# Fitting an antibody to a DUF218 domain

How can one binder satisfy a surface that mixes greasy side chains with charged ones? Nonpolar groups gain from being covered, while charges pay for losing water unless they find a partner. This site on a bacterial DUF218 domain-containing protein presents both kinds across its helices, strands and loops.

Target sequence: MVVAVILGKRLNDDGSFSEILQRRMSLALQLYKQEKPDYIIVSGGIANPKAGVAEGQKMYDFLVENGVPEKKLIKETESMTTKENAKYTIPMAISLQTNRLILCTSKEHMNRFYLNPYKLFLKAKKKFGGNFELVKYSD

Starting antibody Fv: VH: QVQLVQSGAEVKKPGASVKVSCKASGYNFLYDRLHWVRQAPGQGLEWMGYITAQIGETKYNEKFKGKATMTSDTSASTAYMELSSLRSDDTAVYYCARTPITNPSTLYWGQGTTVTVSS VL: DIVMTQSPSTLSASVGDRVTITCKASQSISNNLAWYQQKPGKAPKLLISDAKRLQSGVPSRFSGSGSGTEFTLTISSLQPDDFATYFCQQQSRFRLTFGQGTKLEIK

Modelled complex:
């Protein structure tokens, strides 16, 4: 079981993708074609109240519009932070009996000095007892 | 293939407490959200809260804070919901329901547990 | 909190009729709406997820439509087995809310 997690980014006030989130969504389509995951989890909540829609919902809609089957997509729409992305998606991955979890985000986010997404996902993996390989995927 | 099997009907007097169980089989439900929902006779469905046992997360509808207590026993794959200080208007069917990971906005229900509170 | 309002509360109809049940959300919920059927003494049964997605084993006479704030459940030709209570449901911010229900009765 190969599962990818695509990390969201705060939406513009009109609900459109920021430049950074657009890059992550392009990267997600590349991941879909190259890695052929069994499931893709799109992760992000309503961090911008003016947008009024969850990042995960907009990411889901984008991937469906670009040919990813709905049955391969899972929405996680309550995370407000990278720590919560890990908290809510690592248990999903464990419940799916994941062998390989691909963490997908933009280069700047993947390489962030503090609140680093890979380190937060490793910490959550340890906390919840995950037995899968955690793999970085960035531009 | 997930089954949620709840404990049997209960008859209680006002002021007592009741503990309803919900046993899962067919997968490890401890990572999913397990909701509790009540339905008073002839009434609609009312969300009480959820537990995610392995995460240790609980969320309560404010109406039921202090009234309902949600716990779990991971070794038994069983969730519990306890109601304290029962009143006659607590008479209802109490459901557990899970949110599947692949369809997180929907519920799959246990059979329900009837709790009757009479003087 | 998001309030879900169903109409009508009670609907009388005959076998073979087309019926429509409406659910309104107090704010947009995109397509995050589910429809349930409940028969007396039974737990609710999921009919439709994501506003329009018919569940496996549910007859094709059931259909869902809508997005945003208004949603509709349609039964194209009523069968005896369809006389039940119907609920809509949404999830937001870890909370669930349900419509008050629509009782579909034989005329």
């Amino acid at each position: 079981m190969v599962v990818a997690v695509i990390l969201g980014k705060r939406l513009n006030d009109d609900g459109s993708f920021s430049e950074i989130l657009q890059r992550r969504m392009s990267l997600a389509l590349q991941l879909y074609k190259q890695e052929k995951p069994d499931y893709i989890i799109v992760s992000g909540g309503i961090a911008n109240p003016k947008a009024g829609v969850a990042e995960g919902q907009k990411m889901y809609d984008f991937l469906v519009e670009n040919g990813v089957p709905e049955k391969k997509l899972i929405k996680e729409t309550e995370s407000m932070t990278t720590k919560e992305n890990a908290k809510y998606t690592i248990p999903m991955a464990i419940s799916l009996q994941t062998n390989r979890l691909i963490l997908c985000t933009s280069k700047e986010h993947m390489n962030r000095f503090y609140l680093n997404p890979y380190k937060l996902f490793l910490k959550a993996k340890k906390k919840f007892g995950g037995n899968f390989e955690l793999v970085k995927y960035s531009d | 293939q997930v089954q949620l099997v709840q404990s049997g009907a209960e008859v209680k007097k006002p002021g007592a407490s009741v503990k309803v169980s919900c046993k899962a089989s067919g997968y490890n439900f401890l990572y999913d959200r397990l909701h509790w929902v009540r339905q008073a006779p002839g009434q609609g469905l009312e969300w009480m809260g959820y537990i995610t046992a392995q995460i240790g997360e609980t969320k309560y509808n404010e109406k039921f804070k202090g009234k309902a207590t949600m716990t779990s026993d991971t070794s038994a794959s069983t969730a519990y919901m306890e109601l304290s200080s029962l009143r006659s208007d607590d008479t209802a069917v109490y459901y557990c329901a899970r949110t599947p990971i692949t369809n997180p906005s929907t519920l799959y229900w246990g059979q329900g547990t009837t709790v009757t509170v009479s003087s | 909190d998001i309030v879900m309002t169903q109409s009508p509360s009670t609907l009388s109809a005959s076998v073979g009729d087309r019926v429509t049940i409406t659910c309104k959300a107090s704010q947009s919920i995109s397509n995050n709406l589910a429809w349930y059927q409940q028969k007396p003494g039974k737990a609710p049964k999921l009919l439709i997820s994501d506003a329009k997605r018919l569940q496996s084993g549910v007859p094709s006479r059931f259909s869902g439509s809508g997005s945003g704030t208004e949603f509709t459940l349609t039964i194209s030709s009523l069968q005896p087995d369809d006389f039940a209570t119907y609920f809509c449901q949404q999830q937001s911010r870890f909370r669930l809310t349900f419509g008050q229900g629509t009782k579909l009765e034989i005329k």

The prefixes H: and L: mark the binder's heavy and light chains, and unprefixed residues belong to the target. Numbering runs sequentially along each chain. All structures here are predicted, and every change in binding is computed from them rather than measured. Each variant is compared with the parent sequence, the best design up to that point.

## 1. H:N28D, H:R33N and L:S30R

Problem: H:N28 grazes S95, H:R33 forms a salt bridge with E78, and L:S30 rests against Q57. With H:N28D, H:R33N and L:S30R, is the predicted binding stronger, weaker or unchanged?

Solution: Much weaker, so the starting design stays. No reliable bound structure emerges. Removing the charge that pairs with E78 may contribute, but the three mutations cannot be judged separately.

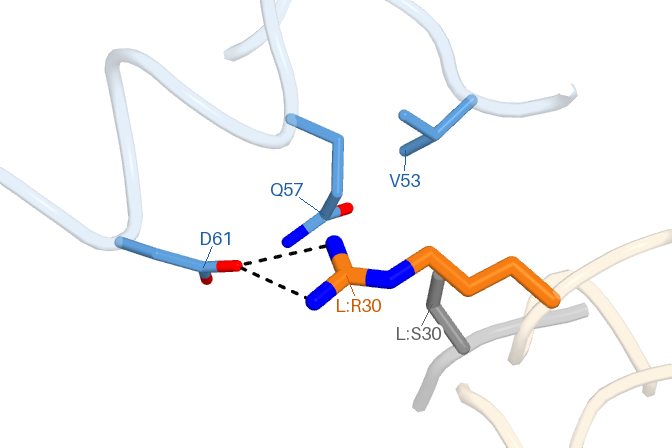
L:S30R is shown near V53, Q57 and D61, with the old side chain gray, the new one orange and target residues blue. These views use one predicted model apiece and draw its polar contacts as dashes; the description keeps to bonds found in a majority of the models.

## 2. H:I101L, L:R93S and L:F94I

Problem: H:I101 lies against M92 and L96, and L:R93 brushes E78 and M80. L:F94 contacts E78 and Y88, with a backbone hydrogen bond to E78. Does combining H:I101L, L:R93S and L:F94I help, hurt or make no difference?

Solution: It hurts predicted binding badly and is dropped. The complex is too uncertain to show new contacts. Reshaping both CDR3 loops at once may disturb too much of the fit.

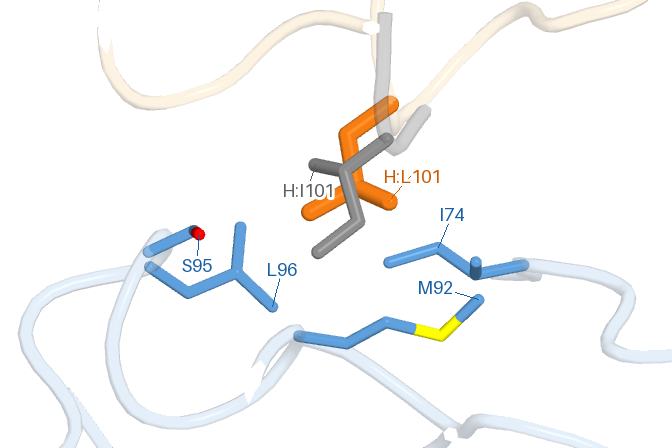
H:I101L is shown with target residues I74, M92, S95 and L96.

## 3. L:S30Y

Problem: L:S30, in CDR-L1, rests against the helical residue Q57. What happens to affinity when L:S30Y is introduced?

Solution: Predicted affinity rises, and this variant becomes the parent sequence. The tyrosine lies against V53 and Q57 and hydrogen-bonds to D61. Its ring probably covers surface that serine cannot, while carrying a hydroxyl out to the carboxylate. Elsewhere, salt bridges form from L:R53 to E70 and from L:R93 to E84, although L:N32 loses its hydrogen bonds to Q57 and K75.

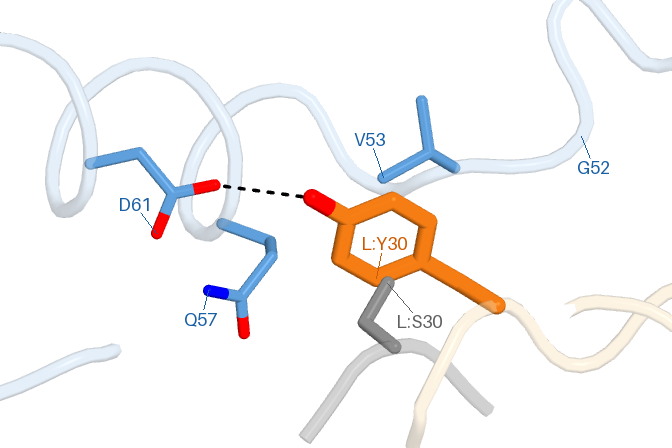
L:S30Y is shown with target residues G52, V53, Q57 and D61.

## 4. H:T102S, L:S92T and L:F94Y

Problem: H:T102 sits against I74 and L96, L:S92 grazes E78, and L:F94 leans on E78 and Y88. Is the variant with H:T102S, L:S92T and L:F94Y an improvement?

Solution: No, it is predicted to be a large step backward. H:S102 has no lasting contact, L:T92 brushes I46, and L:Y94 makes a backbone hydrogen bond to E78 but loses the ring's packing. Losing threonine's methyl group or accommodating tyrosine's hydroxyl could each be costly, even though H:R33 and H:I55 gain contacts.

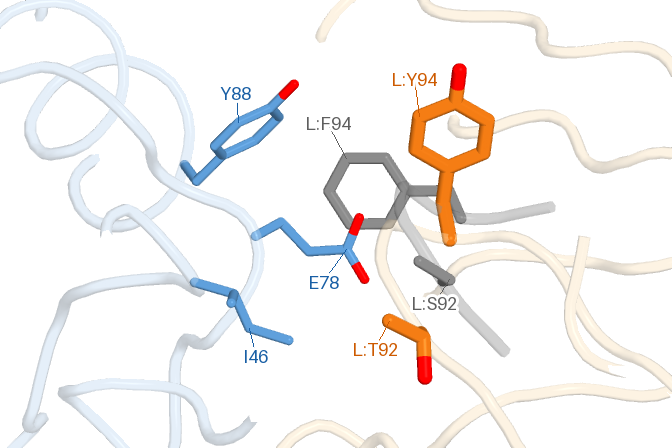
L:F94Y and L:S92T are shown with target residues I46, E78 and Y88.

## 5. L:N32L, L:D50E and L:S92R

Problem: L:N32, L:D50 and L:S92 make only glancing contact with Q57, K75 and E78, respectively. Do L:N32L, L:D50E and L:S92R give a stronger binder, a weaker binder or no change?

Solution: A much weaker binder is predicted, with no dependable placement on the target. The old contacts do not explain this. Crowding by the longer side chains is one possibility.

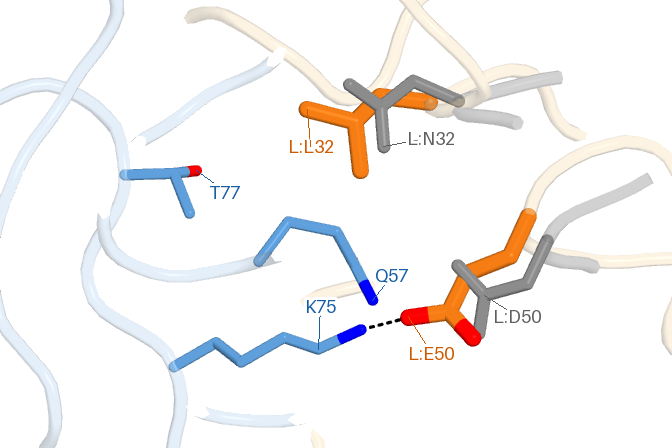
L:D50E and L:N32L are shown with target residues Q57, K75 and T77.

## 6. L:I29V

Problem: L:I29, next to L:Y30, has no persistent contact with the target. How does L:I29V rate: helpful, harmful or neutral?

Solution: Harmful to modelled binding. Valine also stays clear of the target, but L:Y30 loses its hold on Q57 and D61, and L:R53 parts from E70. H:I101 gains contact with I74. The isoleucine may support CDR-L1 from behind, so that trimming it shifts its neighbour.

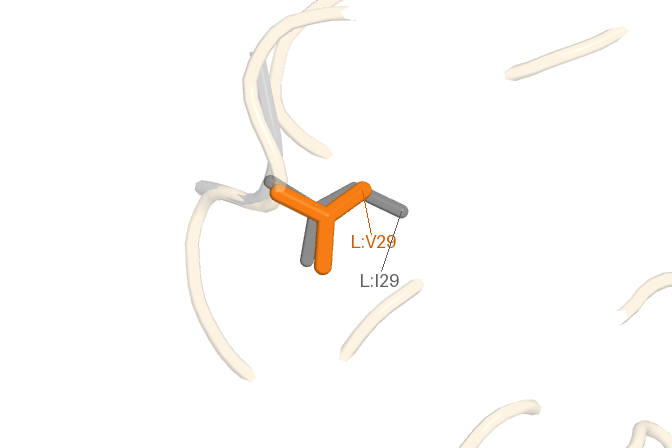
L:I29V is shown with the old binder laid onto the new pose and no target residue close enough to draw.

## 7. H:I101L, H:T102N and L:S92I

Problem: In CDR-H3, H:I101 covers P91 and M92 while H:T102 meets I74 and L96. L:S92 skims E78. What happens to affinity with H:I101L, H:T102N and L:S92I?

Solution: Computed affinity falls sharply, and the bound arrangement is uncertain. An amide may suit the nonpolar I74 and L96 poorly. H:I101L has appeared in an earlier large loss too, but neither variant isolates it.

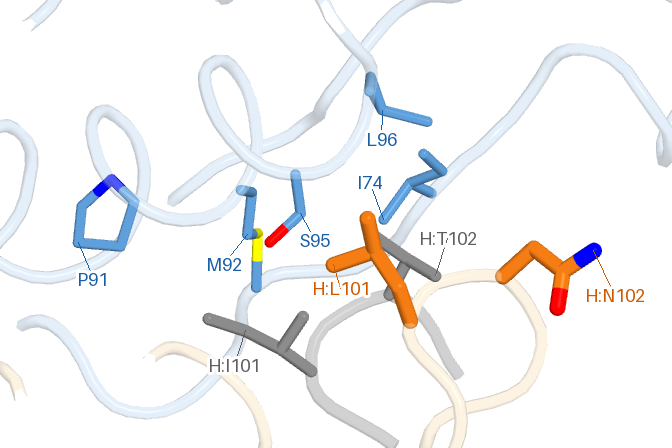
H:I101L and H:T102N are shown with target residues I74, P91, M92, S95 and L96.

## 8. L:R93N

Problem: L:R93, in CDR-L3, forms a salt bridge with E84 and backbone-mediated hydrogen bonds with E78. Does L:R93N improve on the parent sequence?

Solution: No, the prediction is a step backward. Asparagine merely brushes I46, and L:Y30 loses its bond to D61. The short, neutral side chain cannot replace the bridge to E84, and new links from H:R33 to E78 and from H:E57 to Y88 apparently fail to compensate.

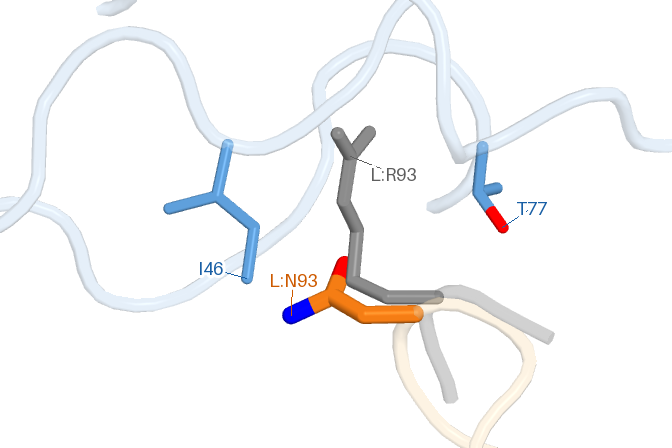
L:R93N is shown near target residues I46 and T77, with the old binder laid onto the new pose.

## 9. H:E57D, L:N32D and L:D50Y

Problem: H:E57 pairs with the charge of K87, while L:N32 grazes Q57 and L:D50 grazes K75. Where does the variant with H:E57D, L:N32D and L:D50Y belong: stronger, weaker or unchanged?

Solution: Weaker, by prediction. H:D57 keeps the K87 bridge, L:D32 gains one to K75, and L:Y50 remains peripheral. The heavy chain gains contacts with E78 and F128, but the links from H:Y31 to S95, L:Y30 to D61 and L:R53 to E70 disappear. These losses may outweigh the new salt bridges.

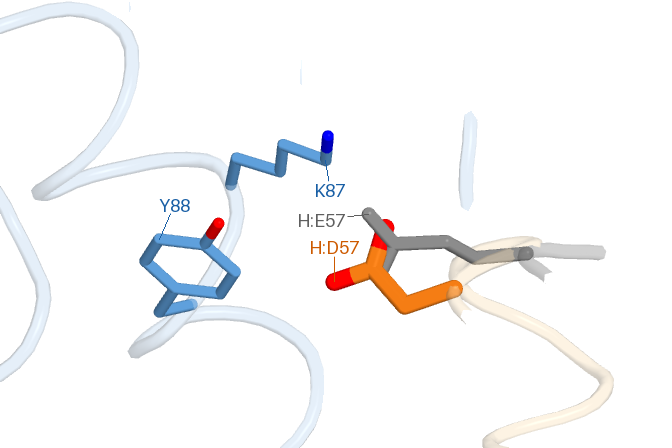
H:E57D is shown with target residues K87 and Y88.

## 10. H:Y31M, H:R33L and L:S28L

Problem: H:Y31 lies across P91, I94 and S95. In this parent sequence, H:R33 only skims Y88, and L:S28 skims G52. Taken together, do H:Y31M, H:R33L and L:S28L help, hurt or prove neutral?

Solution: They hurt computed binding. H:M31 keeps the packing and adds a backbone hydrogen bond to S95, but neither leucine settles against the target, and L:R53 loses E70. That lost bridge, or the removal of positive charge near E78, may be responsible.

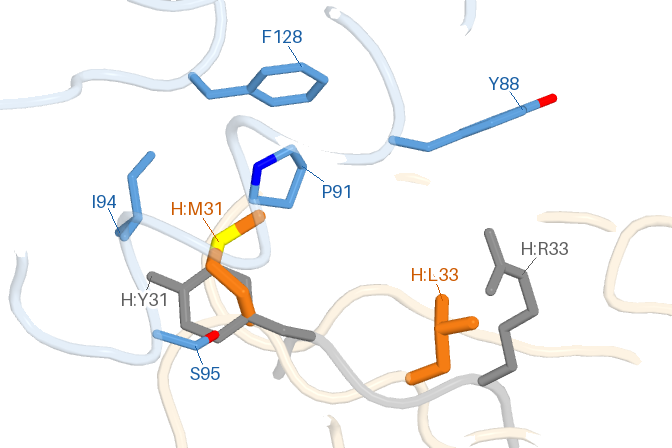
H:Y31M and H:R33L are shown with target residues Y88, P91, I94, S95 and F128.

## 11. H:I101Q

Problem: H:I101 presses against the helical residues P91 and M92. What does H:I101Q do to affinity?

Solution: Predicted affinity holds roughly steady, and the parent sequence is kept. Glutamine contacts the same residues and reaches S95, while H:Y31 loses contact with S95 and H:I55 with P91. Its methylene groups probably stand in for isoleucine, with gains and losses about cancelling.

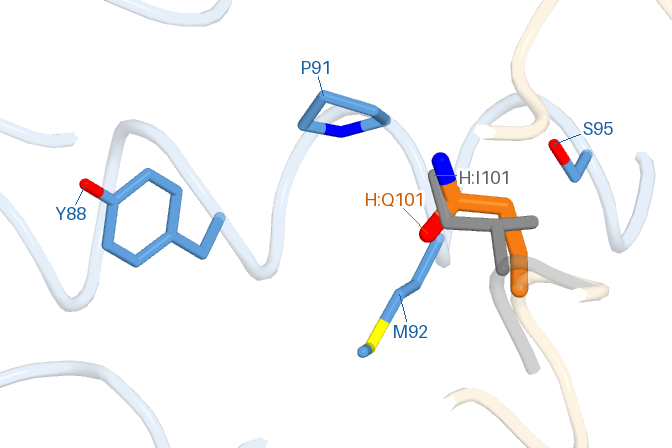
H:I101Q is shown with target residues Y88, P91, M92 and S95.

## 12. L:F94P

Problem: L:F94, in CDR-L3, rests on E78 and Y88. Is the L:F94P variant an improvement?

Solution: No, it is a large step backward in predicted binding, with no trustworthy structure to inspect. Proline removes the aromatic ring and the backbone NH and restricts the loop's shape. Any of these could spoil the fit.

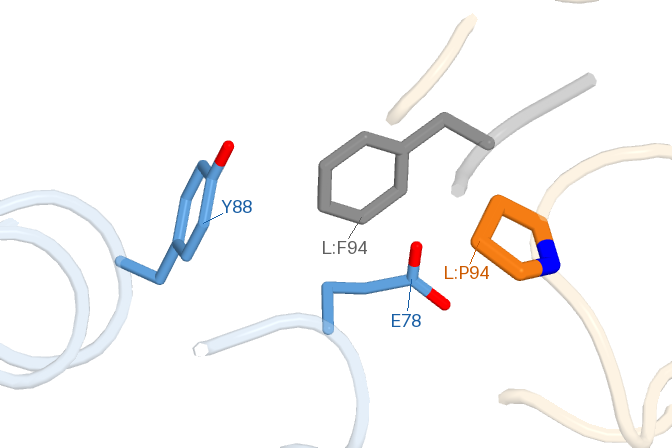
L:F94P is shown with target residues E78 and Y88.

## 13. L:F94I

Problem: L:F94I puts a branched aliphatic side chain where the ring meets E78 and Y88. Is the result a stronger binder, a weaker binder or no change?

Solution: A weaker binder is expected. Isoleucine keeps contact with E78 but loses Y88, suggesting that hydrophobicity cannot replace the ring's shape and reach. CDR-H2 contacts also rearrange, L:Y30 loses its bond to D61, and L:R93 loses its backbone bond to E78.

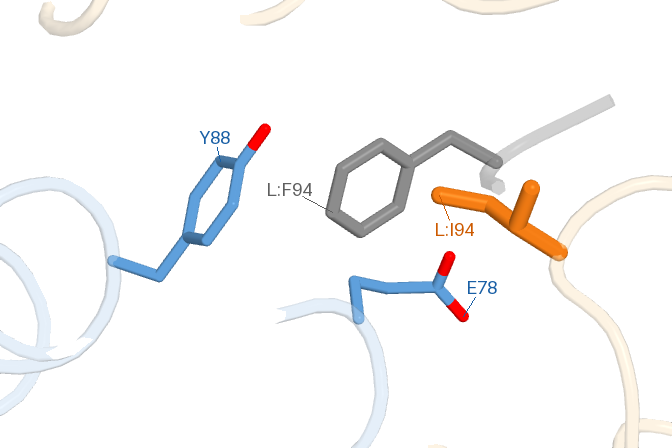
L:F94I is shown with target residues E78 and Y88.

## 14. H:R33K

Problem: H:R33, in CDR-H1, makes only light contact with Y88. Is H:R33K helpful, harmful or neutral?

Solution: About neutral in the prediction, so arginine stays. Lysine forms a salt bridge with E78 and H:E57 gains a hydrogen bond to Y88, while L:R93 loses its backbone bond to E78. Either positive side chain seems acceptable here.

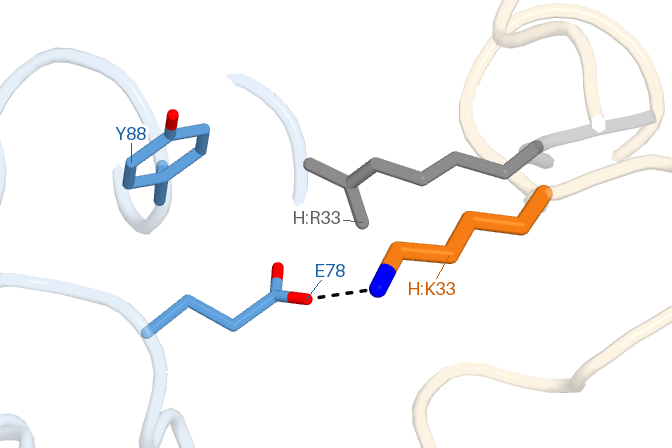
H:R33K is shown with target residues E78 and Y88.

## 15. H:Q54L, H:G56D and L:N31K

Problem: In CDR-H2, H:Q54 grazes F128 and H:G56 has no stable contact. L:N31 brushes Q57. What happens to affinity with H:Q54L, H:G56D and L:N31K?

Solution: Modelled affinity rises, and all three mutations enter the parent sequence. H:L54 settles against P91, H:D56 has no lasting contact, and L:K31 skims Q57 and D61. H:I55 and H:E57 gain contacts with Y88 and H:R33 bridges to E78, although L:R93 loses its backbone bond there. Leucine plausibly suits the nonpolar proline ring, and lysine the nearby acid, but no single mutation can be credited.

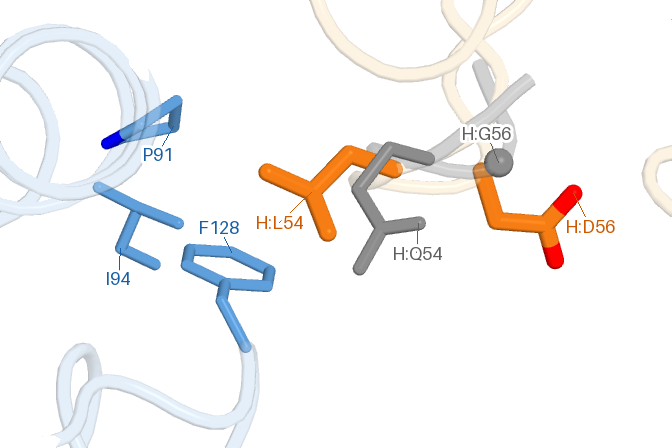
H:Q54L and H:G56D are shown with target residues P91, I94 and F128.

## 16. L:N32H

Problem: L:N32, in CDR-L1, just reaches Q57. Does L:N32H improve on the new parent sequence?

Solution: No, predicted binding takes a step backward, and asparagine stays. Histidine sits more fully against Q57, so the contacts do not explain the loss.

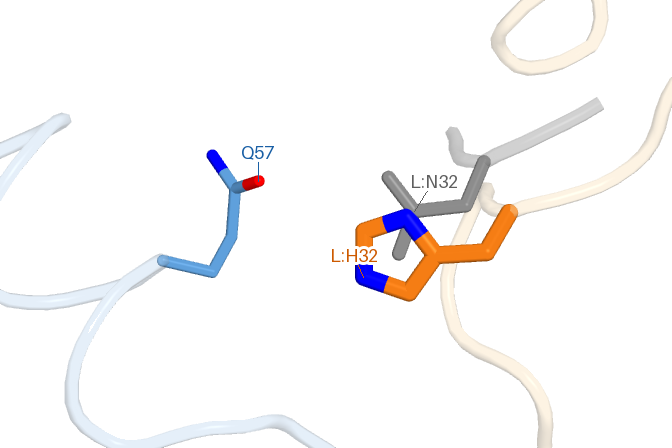
L:N32H is shown with target residue Q57.

## The resulting design

The best design is variant 15, which carries L:S30Y together with H:Q54L, H:G56D and L:N31K. It is predicted to bind far better than the starting antibody, and its interface is modelled with confidence.

Final sequence: VH: QVQLVQSGAEVKKPGASVKVSCKASGYNFLYDRLHWVRQAPGQGLEWMGYITALIDETKYNEKFKGKATMTSDTSASTAYMELSSLRSDDTAVYYCARTPITNPSTLYWGQGTTVTVSS VL: DIVMTQSPSTLSASVGDRVTITCKASQSIYKNLAWYQQKPGKAPKLLISDAKRLQSGVPSRFSGSGSGTEFTLTISSLQPDDFATYFCQQQSRFRLTFGQGTKLEIK

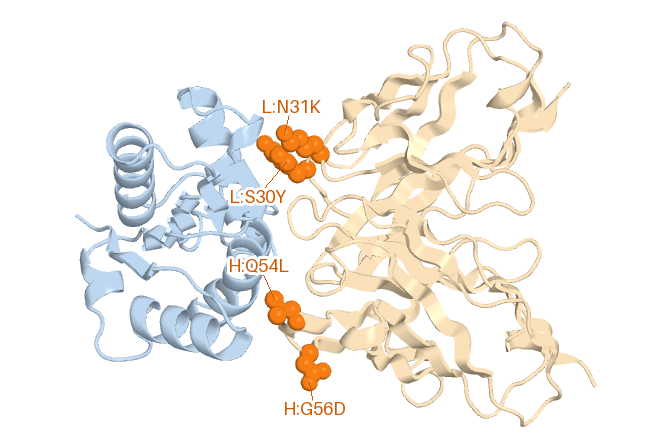
The whole final complex is shown with the target pale blue, the binder pale orange and side chains that differ from the start as orange spheres.

## What does this target want from a binder?

The predictions favor close, largely nonpolar cover over the helical surface from Y88 to L96 and nearby I74 and F128. H:Y31, H:L54, H:I55, H:I101 and H:T102 supply it, though glutamine serves about equally well at H:101. They also favor aromatic rings on the light chain: tyrosine at L:30 to span V53, Q57 and D61, and phenylalanine at L:94 against E78 and Y88.

Around this packing, they favor complementary charges, with arginine or lysine at H:33 for E78, L:R93 for E84, L:R53 for E70, and the acidic H:E57 for K87. L:Q91 adds a hydrogen bond to E78.

They argue against proline or isoleucine at L:94, asparagine at L:93, histidine at L:32, and trimming L:I29 to valine. An added contact is no guarantee of better predicted binding. Several losing variants gain contacts while giving up the link from L:Y30 to D61 or from L:R53 to E70, so each mutation is best judged across the whole interface.